Side chain swaps in a minibinder against a Bacillota toxin

The target is a toxin from Bacillota, or possibly one domain of it: MEELKMFLEKGDFNIDTDFILIRKNKKDDMEHSTPYTLLDLDYDIEDVVDRLKELTVEEYSETKIDKDDLDPPLLFVFGKNINRKLIYIKLKIKGDQKRHVLCVSFHYAKDKMKFPYA

The starting design is a minibinder of 91 residues: SREAILARLVFKFAFNLGGRPYRKSDILAGVEFLGEYIDESSSVGRKLQRILNLIREEAEKDFANDEEQLEGFRRVAVKVEKIKKEILKEL

Predicted structure:
Amino acid sequence: MEELKMFLEKGDFNIDTDFILIRKNKKDDMEHSTPYTLLDLDYDIEDVVDRLKELTVEEYSETKIDKDDLDPPLLFVFGKNINRKLIYIKLKIKGDQKRHVLCVSFHYAKDKMKFPYA
Amino acid sequence: SREAILARLVFKFAFNLGGRPYRKSDILAGVEFLGEYIDESSSVGRKLQRILNLIREEAEKDFANDEEQLEGFRRVAVKVEKIKKEILKEL
């Protein structure tokens, strides 16, 4: 959590080089995909980053292993209420020297989420 | 229905573009996403694709500033409104 917020709030943070959003389409579950969610919320990439800057420890849900990319192996899952709907957020920080935040999910939650620190 | 949901998303997308200056990459990502669901075997699908084509063509122009971009998409919205009326008669 603190590492994420420090990176996002650093004075030289540049969305174009320091942030990647995966816009994965879910053909069978369009309404719980990132592209659908962004369009429904009228969000651009700057709106996504702004919401990530607002994440709290109470919004943390779980840590998962990234089966598709083991470097680094851990994905951090958060749930955030936006417009009275729960948004599933999954991300990691990648890189050694030129680091960036990789957000793999920013979509309406399909199921209830647990919040161990709420 | 799925086609009605898709139409509402296409209209929402088209009309939002005149409200604030989006990055070209965000606009094109929206076109690509919605385009994956369009079925051009139907009249409604072909009209929805027409809307996405208007958006893509406008997004690929070189704008001198944000105001030119907004004016461009507001002109697209006028065209989209006419196509929307045709679509709604068919849904």

The site has two chemical characters. Target Met30, Pro35, Tyr36 and Leu39 form a largely hydrophobic patch, with Arg23, Asn25 and Lys27 in a loop nearby. Alongside runs an acidic stretch made up of target Asp40, Asp42, Asp44, Glu46 and Asp47. The binder meets this surface with its first two helices and the loop between them.

All structures and effects on binding here are computed estimates, and none has been tested by experiment. Each candidate makes one or two swaps in the incumbent, the best design so far, and is compared with it. Swaps always refer to binder residues.

Lys12Leu/Tyr37Glu is predicted to bind far worse than the starting design. In the incumbent, binder Lys12 on the first helix lies against target Leu39 and Asp40. Binder Tyr37 on the second helix rests on target Asn25, Lys27 and Met30, hydrogen bonding to Asn25 and the Lys26 backbone. The candidate cannot be placed reliably on the target, so its contacts are unknown, and neither swap can be blamed alone.

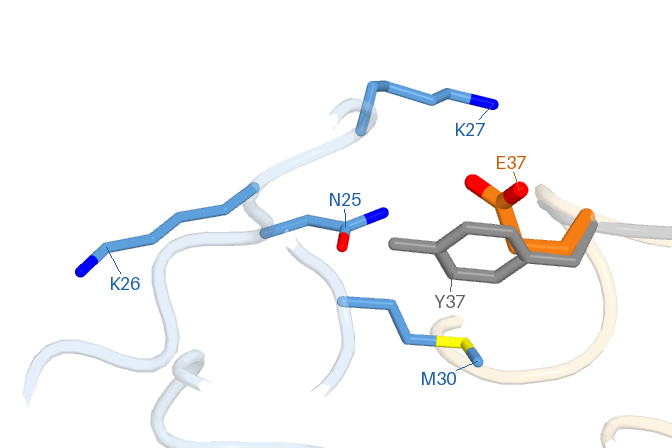
Tyr37Glu is overlaid on the incumbent's pose, with the old side chain in gray, the new one in orange, and target Asn25, Lys26, Lys27 and Met30 in blue. These views use one predicted model apiece and draw its polar contacts as dashes; the description keeps to bonds found in a majority of the models.

Phe33Asp underperforms by a wide margin in silico. From the second helix, binder Phe33 spreads its ring across target Asn25, Met30, Pro35, Tyr36 and Leu39. Aspartate keeps only Pro35 and forms a salt bridge with target Arg23, which loses its contacts with binder Asp26 and Ala29. A small, charged group is probably poor cover for so oily a surface.

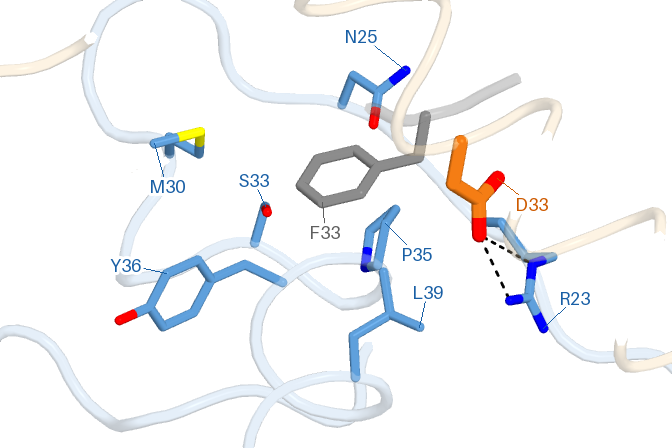
Phe33Asp is shown with target Arg23, Asn25, Met30, Pro35, Tyr36 and Leu39.

With Leu9Gln/Phe33Leu, predicted binding is much worse, and no dependable pose emerges. Binder Leu9 normally reaches from the first helix to target Met30, Tyr36 and Leu39, sharing the patch with binder Phe33. Making one side chain polar and the other smaller plausibly loosens the hold of both helices.

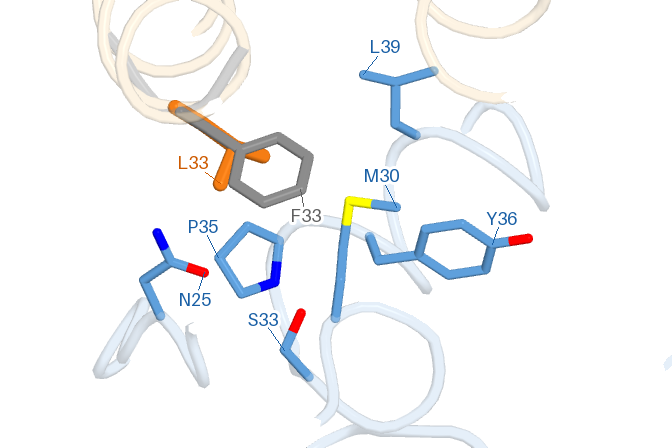
Phe33Leu is overlaid on the incumbent's pose beside target Asn25, Met30, Pro35, Tyr36 and Leu39.

Phe33Ile is also predicted to bind far worse. The broad contact of the ring gives way to a complex too uncertain to interpret. Since isoleucine is thoroughly hydrophobic, the result suggests that size and flatness matter here as well.

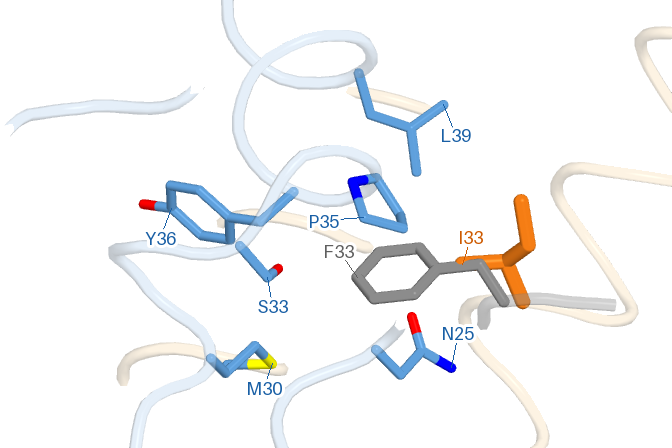
Phe33Ile appears with target Asn25, Met30, Pro35, Tyr36 and Leu39.

Phe13Leu outperforms the starting design in silico and becomes the incumbent. Both side chains sit against target Leu39 from the first helix, so the contacts do not explain the gain. Leucine may simply fit this space more comfortably than a ring.

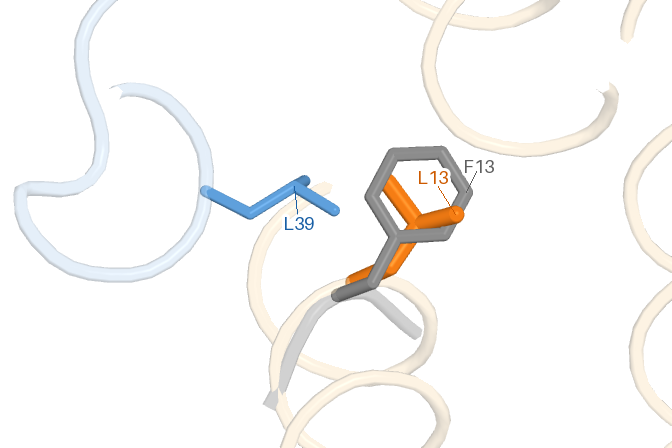
Phe13Leu is shown next to target Leu39.

Leu9Val/Leu13His is predicted to bind much worse than the new incumbent. Binder position 9 still touches target Tyr36 and Leu39, position 13 still touches Leu39, and binder Ile5 gains a contact with target Glu31. With the partners retained, the cause may be the quality of the packing: valine is shorter than leucine, and histidine brings polar atoms to a nonpolar surface.

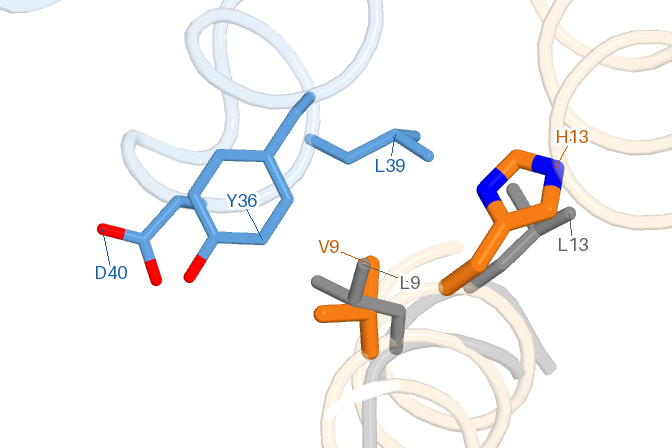
Leu9Val/Leu13His is shown with target Tyr36, Leu39 and Asp40.

Phe33Leu, now made alone, underperforms heavily in silico. Where the ring spanned the target patch from Met30 to Leu39, leucine yields no trustworthy placement. It seems no better than isoleucine at standing in for an aromatic face.

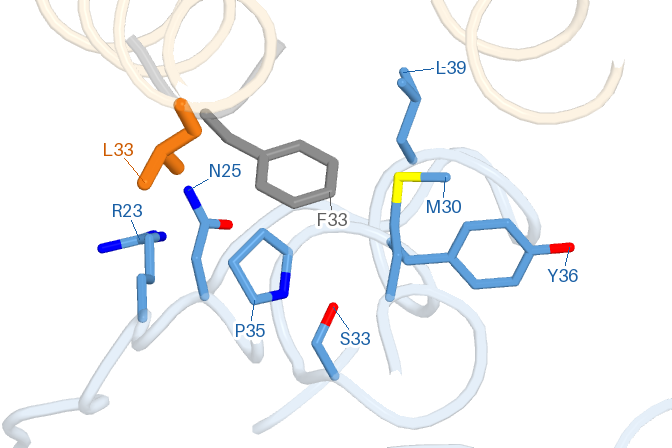
Phe33Leu appears among target Arg23, Asn25, Met30, Pro35, Tyr36 and Leu39.

Tyr22Arg is predicted to bind better and is carried forward with Phe13Leu. In the binder's loop, tyrosine hydrogen bonds to target Asp42 and leans on Asp44, whereas arginine makes a salt bridge with Asp42. Binder Lys12 also gains a salt bridge with target Asp40 and a hydrogen bond to its backbone, and binder Asp26 gains a hydrogen bond to the backbone of target Ile45. A positive charge likely suits this acidic stretch better than a neutral hydroxyl.

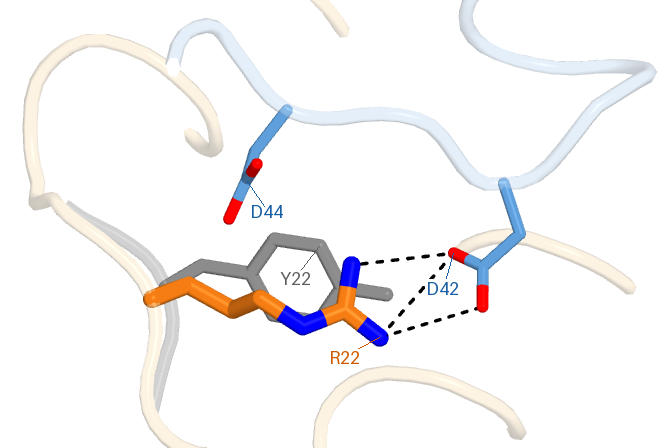
Tyr22Arg is shown with target Asp42 and Asp44.

Leu13Phe, which restores the original residue, underperforms in silico. The contact with target Leu39 persists, but binder Arg8 loses the hydrogen bond to target Tyr36 and the salt bridge with Asp40 that it makes in the incumbent. Binder Asp26 also loses its bond to the target Ile45 backbone. The bulkier ring may shift how the binder sits.

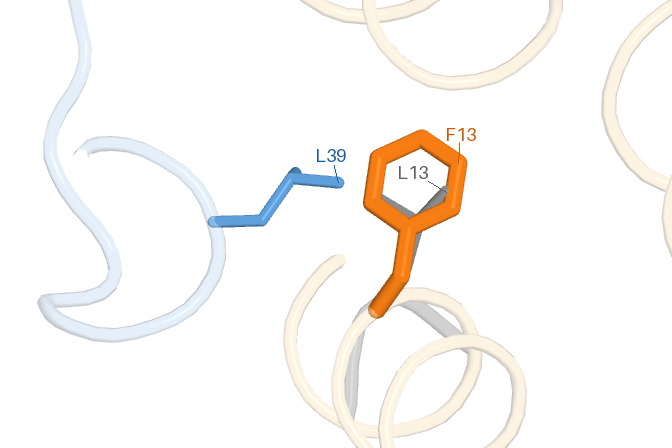
Leu13Phe is shown beside target Leu39.

For Arg8Phe/Phe33Tyr, the prediction is far worse binding. Phenylalanine at binder position 8 gives up arginine's links to target Tyr36 and Asp40 and finds no consistent partner. Binder Tyr33 touches the same residues as the old ring, while binder Tyr37 loses its hydrogen bond to the target Lys26 backbone. Either swap could contribute.

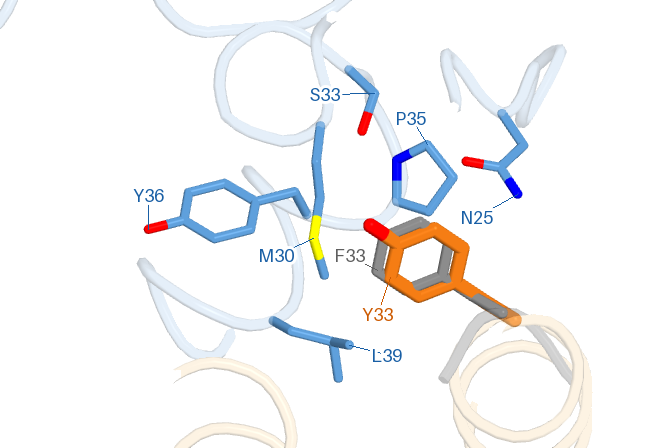
Phe33Tyr, one swap of the pair, is shown with target Asn25, Met30, Pro35, Tyr36 and Leu39.

Phe33Tyr alone is predicted to bind worse, though less severely than the pair. The ring keeps its partners and binder Arg2 gains a hydrogen bond to the target Lys27 backbone, but the bond from binder Tyr37 to target Lys26 again disappears. The added hydroxyl may be awkward to accommodate. The milder loss also implies that Arg8Phe carries a cost of its own in the previous candidate.

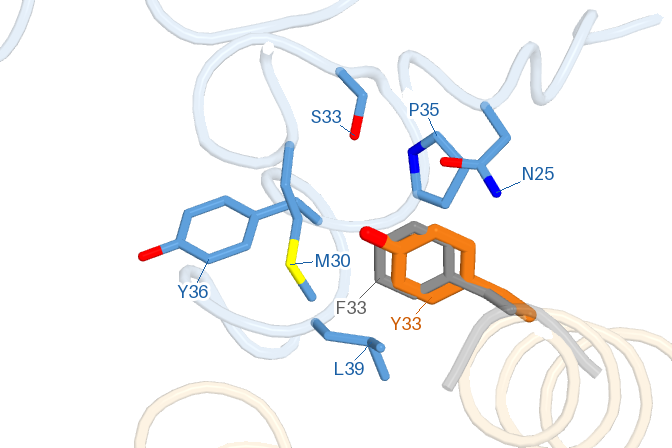
Phe33Tyr is shown against target Asn25, Met30, Pro35, Tyr36 and Leu39.

Phe33Ile/Leu34Ile greatly underperforms in silico. Binder Ile33 touches target Arg23 and Pro35 and hydrogen bonds through its own backbone to Asn25, but it misses Met30, Tyr36 and Leu39. Binder position 34 stays on target Leu39, while binder Leu13 comes away from it. Given the earlier result for Phe33Ile, losing the ring is probably enough to explain the drop.

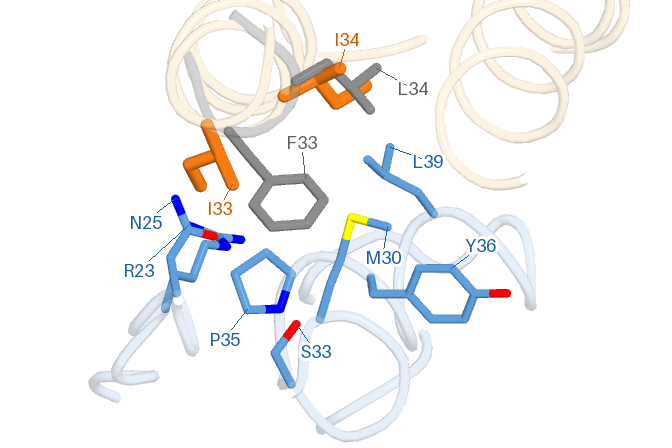
Phe33Ile/Leu34Ile is shown with target Arg23, Asn25, Met30, Pro35, Tyr36 and Leu39.

Arg22His is predicted to bind much worse. The salt bridge with target Asp42 becomes a hydrogen bond, binder Lys12 loses its bridge to target Asp40, and binder Asp26 parts from target Ile45. A new bridge from binder Arg20 to target Asp42 does not compensate. Histidine is shorter than arginine and mostly neutral, so it likely lacks both the reach and the charge favored here.

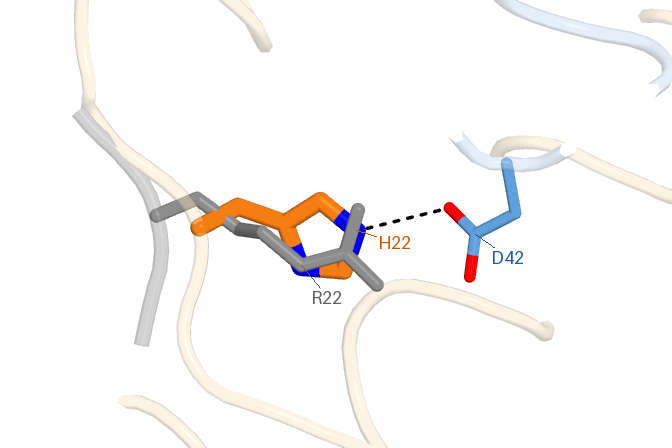
Arg22His appears next to target Asp42.

Arg23Lys/Leu34Tyr underperforms sharply in silico. In the incumbent, binder Arg23 forms salt bridges from the loop to target Asp16 and Glu46, and binder Leu34 rests on target Leu39. Lysine may span the two acids less well, or tyrosine may crowd the patch, but without a credible pose both ideas are conjecture.

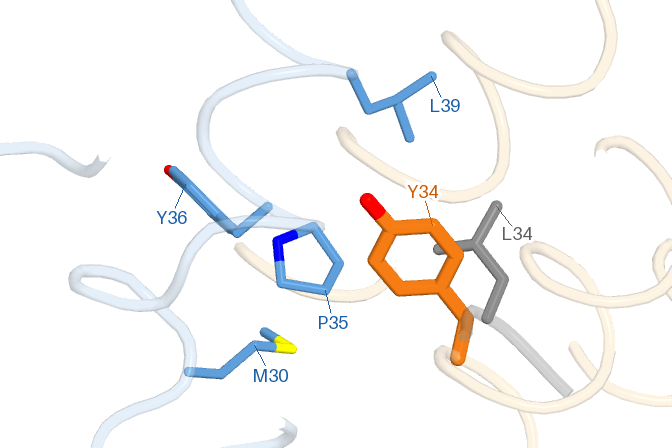
Leu34Tyr is shown with target Met30, Pro35, Tyr36 and Leu39.

Ile5Val leaves predicted binding about the same, and the incumbent stays. Binder Ile5, early in the first helix, lies against target Met30, while the shorter valine only grazes Met30 and Tyr36. Close packing from this position appears to add little.

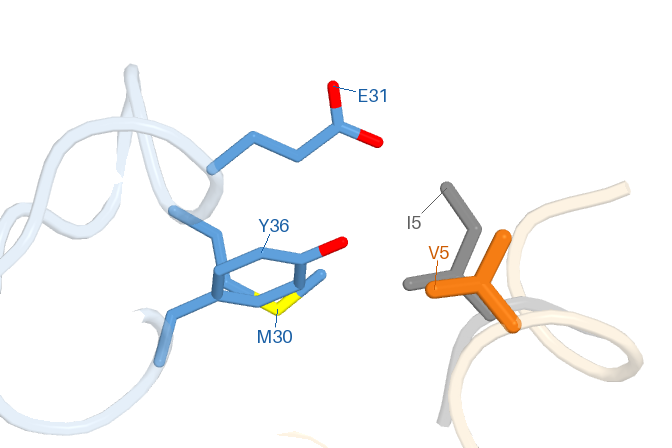
Ile5Val is shown near target Met30, Glu31 and Tyr36.

Arg20Asn/Glu36Gln is predicted to bind worse. In the loop, binder Arg20 forms salt bridges with target Asp44 and Asp47 and hydrogen bonds to the Asp42 backbone. Asparagine makes no lasting contact, although binder Arg22 takes over the links to Asp44 and the Asp42 backbone. Binder Gln36 keeps glutamate's hydrogen bond to target Asn25, which makes the missing arginine the likelier cause.

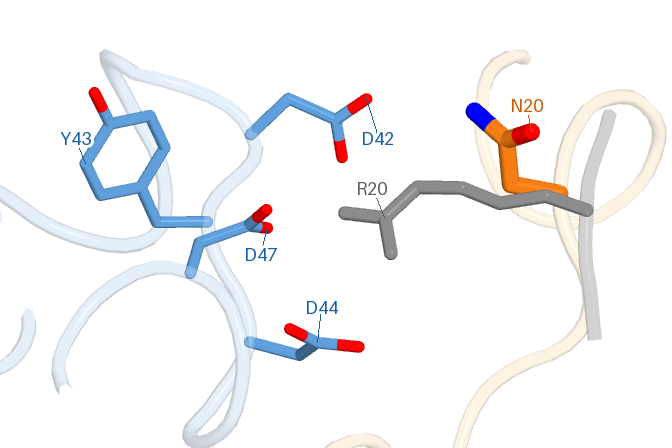
Arg20Asn is shown with target Asp42, Tyr43, Asp44 and Asp47.

Ile5Thr/Tyr37Asn outperforms the incumbent in silico, and both swaps are kept. Threonine trades isoleucine's packing for light contact with target Met30, Glu31 and Tyr36. Asparagine preserves the hydrogen bond to target Asn25 and the contact with Met30 while letting go of Lys26 and Lys27. Binder Lys12 also loses its salt bridge with target Asp40. These thinner contacts do not account for the gain, and neither swap can be credited alone.

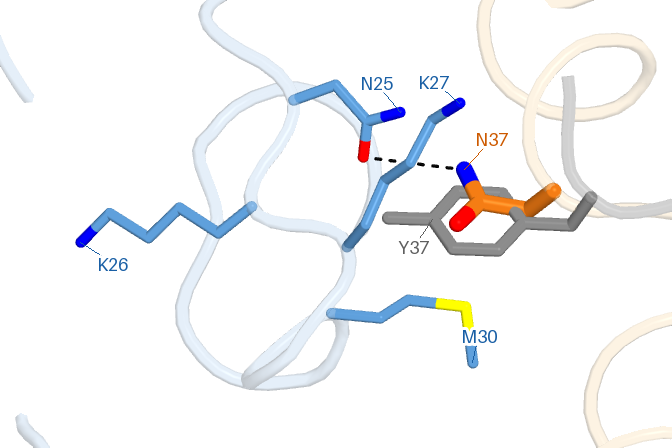
Tyr37Asn is shown with target Asn25, Lys26, Lys27 and Met30.

With Asn16His/Arg23His, the design is predicted to bind worse. On the first helix, binder His16 keeps asparagine's contact with target Asp42 and adds a hydrogen bond. Binder His23, however, merely brushes target Glu46, where arginine bridged both Asp16 and Glu46. Binder Leu13 also leaves target Leu39, and binder Asp26 loses its bond to the target Ile45 backbone. The lost charge pairs probably outweigh the added hydrogen bond.

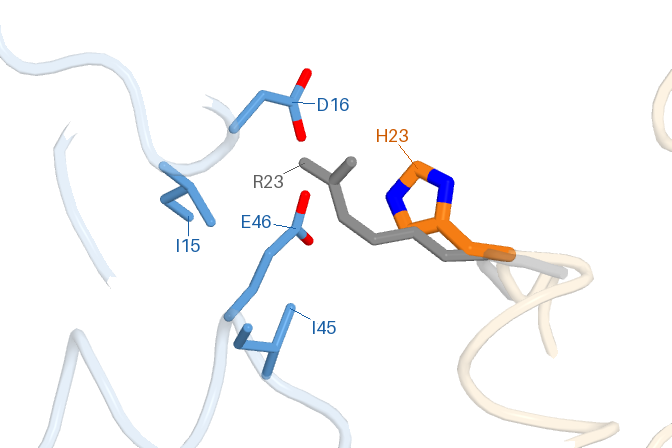
Arg23His appears with target Ile15, Asp16, Ile45 and Glu46.

Glu36Ala roughly matches the incumbent in silico and is not adopted. Binder Glu36 hydrogen bonds from the second helix to target Asn25, which alanine scarcely reaches. That bond seems dispensable, perhaps because binder Asn37 engages the same residue.

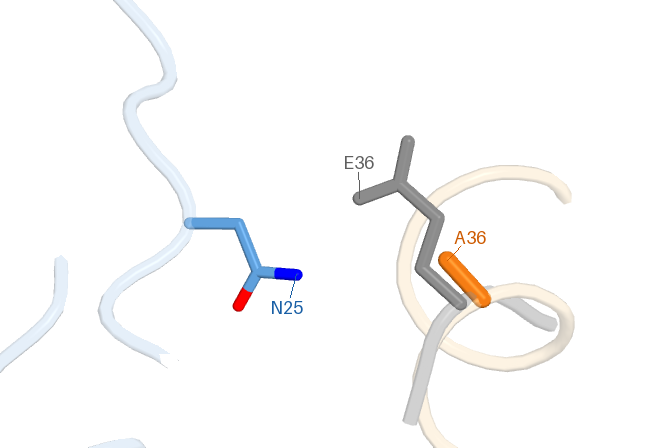
Glu36Ala is shown beside target Asn25.

The best design overall carries Ile5Thr/Phe13Leu/Tyr22Arg/Tyr37Asn and is predicted to bind far better than the start, with a confidently modeled interface. Its sequence is: SREATLARLVFKLAFNLGGRPRRKSDILAGVEFLGENIDESSSVGRKLQRILNLIREEAEKDFANDEEQLEGFRRVAVKVEKIKKEILKEL

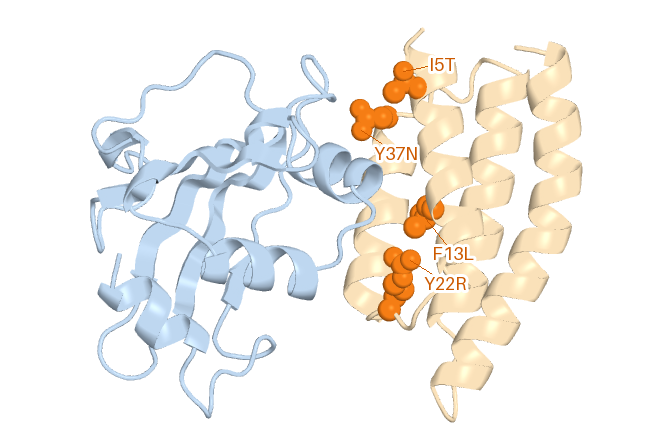
The whole final complex shows the target in pale blue and the binder in pale orange, with the side chains that differ from the start as orange spheres.

Against this toxin, the predictions favor a closely fitted hydrophobic center beside a positively charged loop. Binder position 33 does best as phenylalanine, lying across target Met30, Pro35, Tyr36 and Leu39. Tyrosine there is predicted to bind worse, and leucine, isoleucine or aspartate far worse. Leucines at binder positions 9, 13 and 34 surround target Leu39. Leucine is preferred to phenylalanine at 13, while the evidence for 9 and 34 comes only from paired swaps.

Facing the target's acids, the predictions favor arginine. The case is clearest at binder position 22, opposite target Asp42. Paired swaps also support keeping binder Arg8 for target Asp40, binder Arg20 for target Asp44 and Asp47, and binder Arg23 for target Asp16 and Glu46. The edges allow more freedom: binder positions 5 and 36 tolerate smaller side chains, and the best design reaches target Asn25 with a compact, neutral asparagine at 37. The changes to avoid, by these predictions, are replacing the central phenylalanine, making its neighboring leucines bulkier or more polar, and trading the interface arginines for neutral side chains.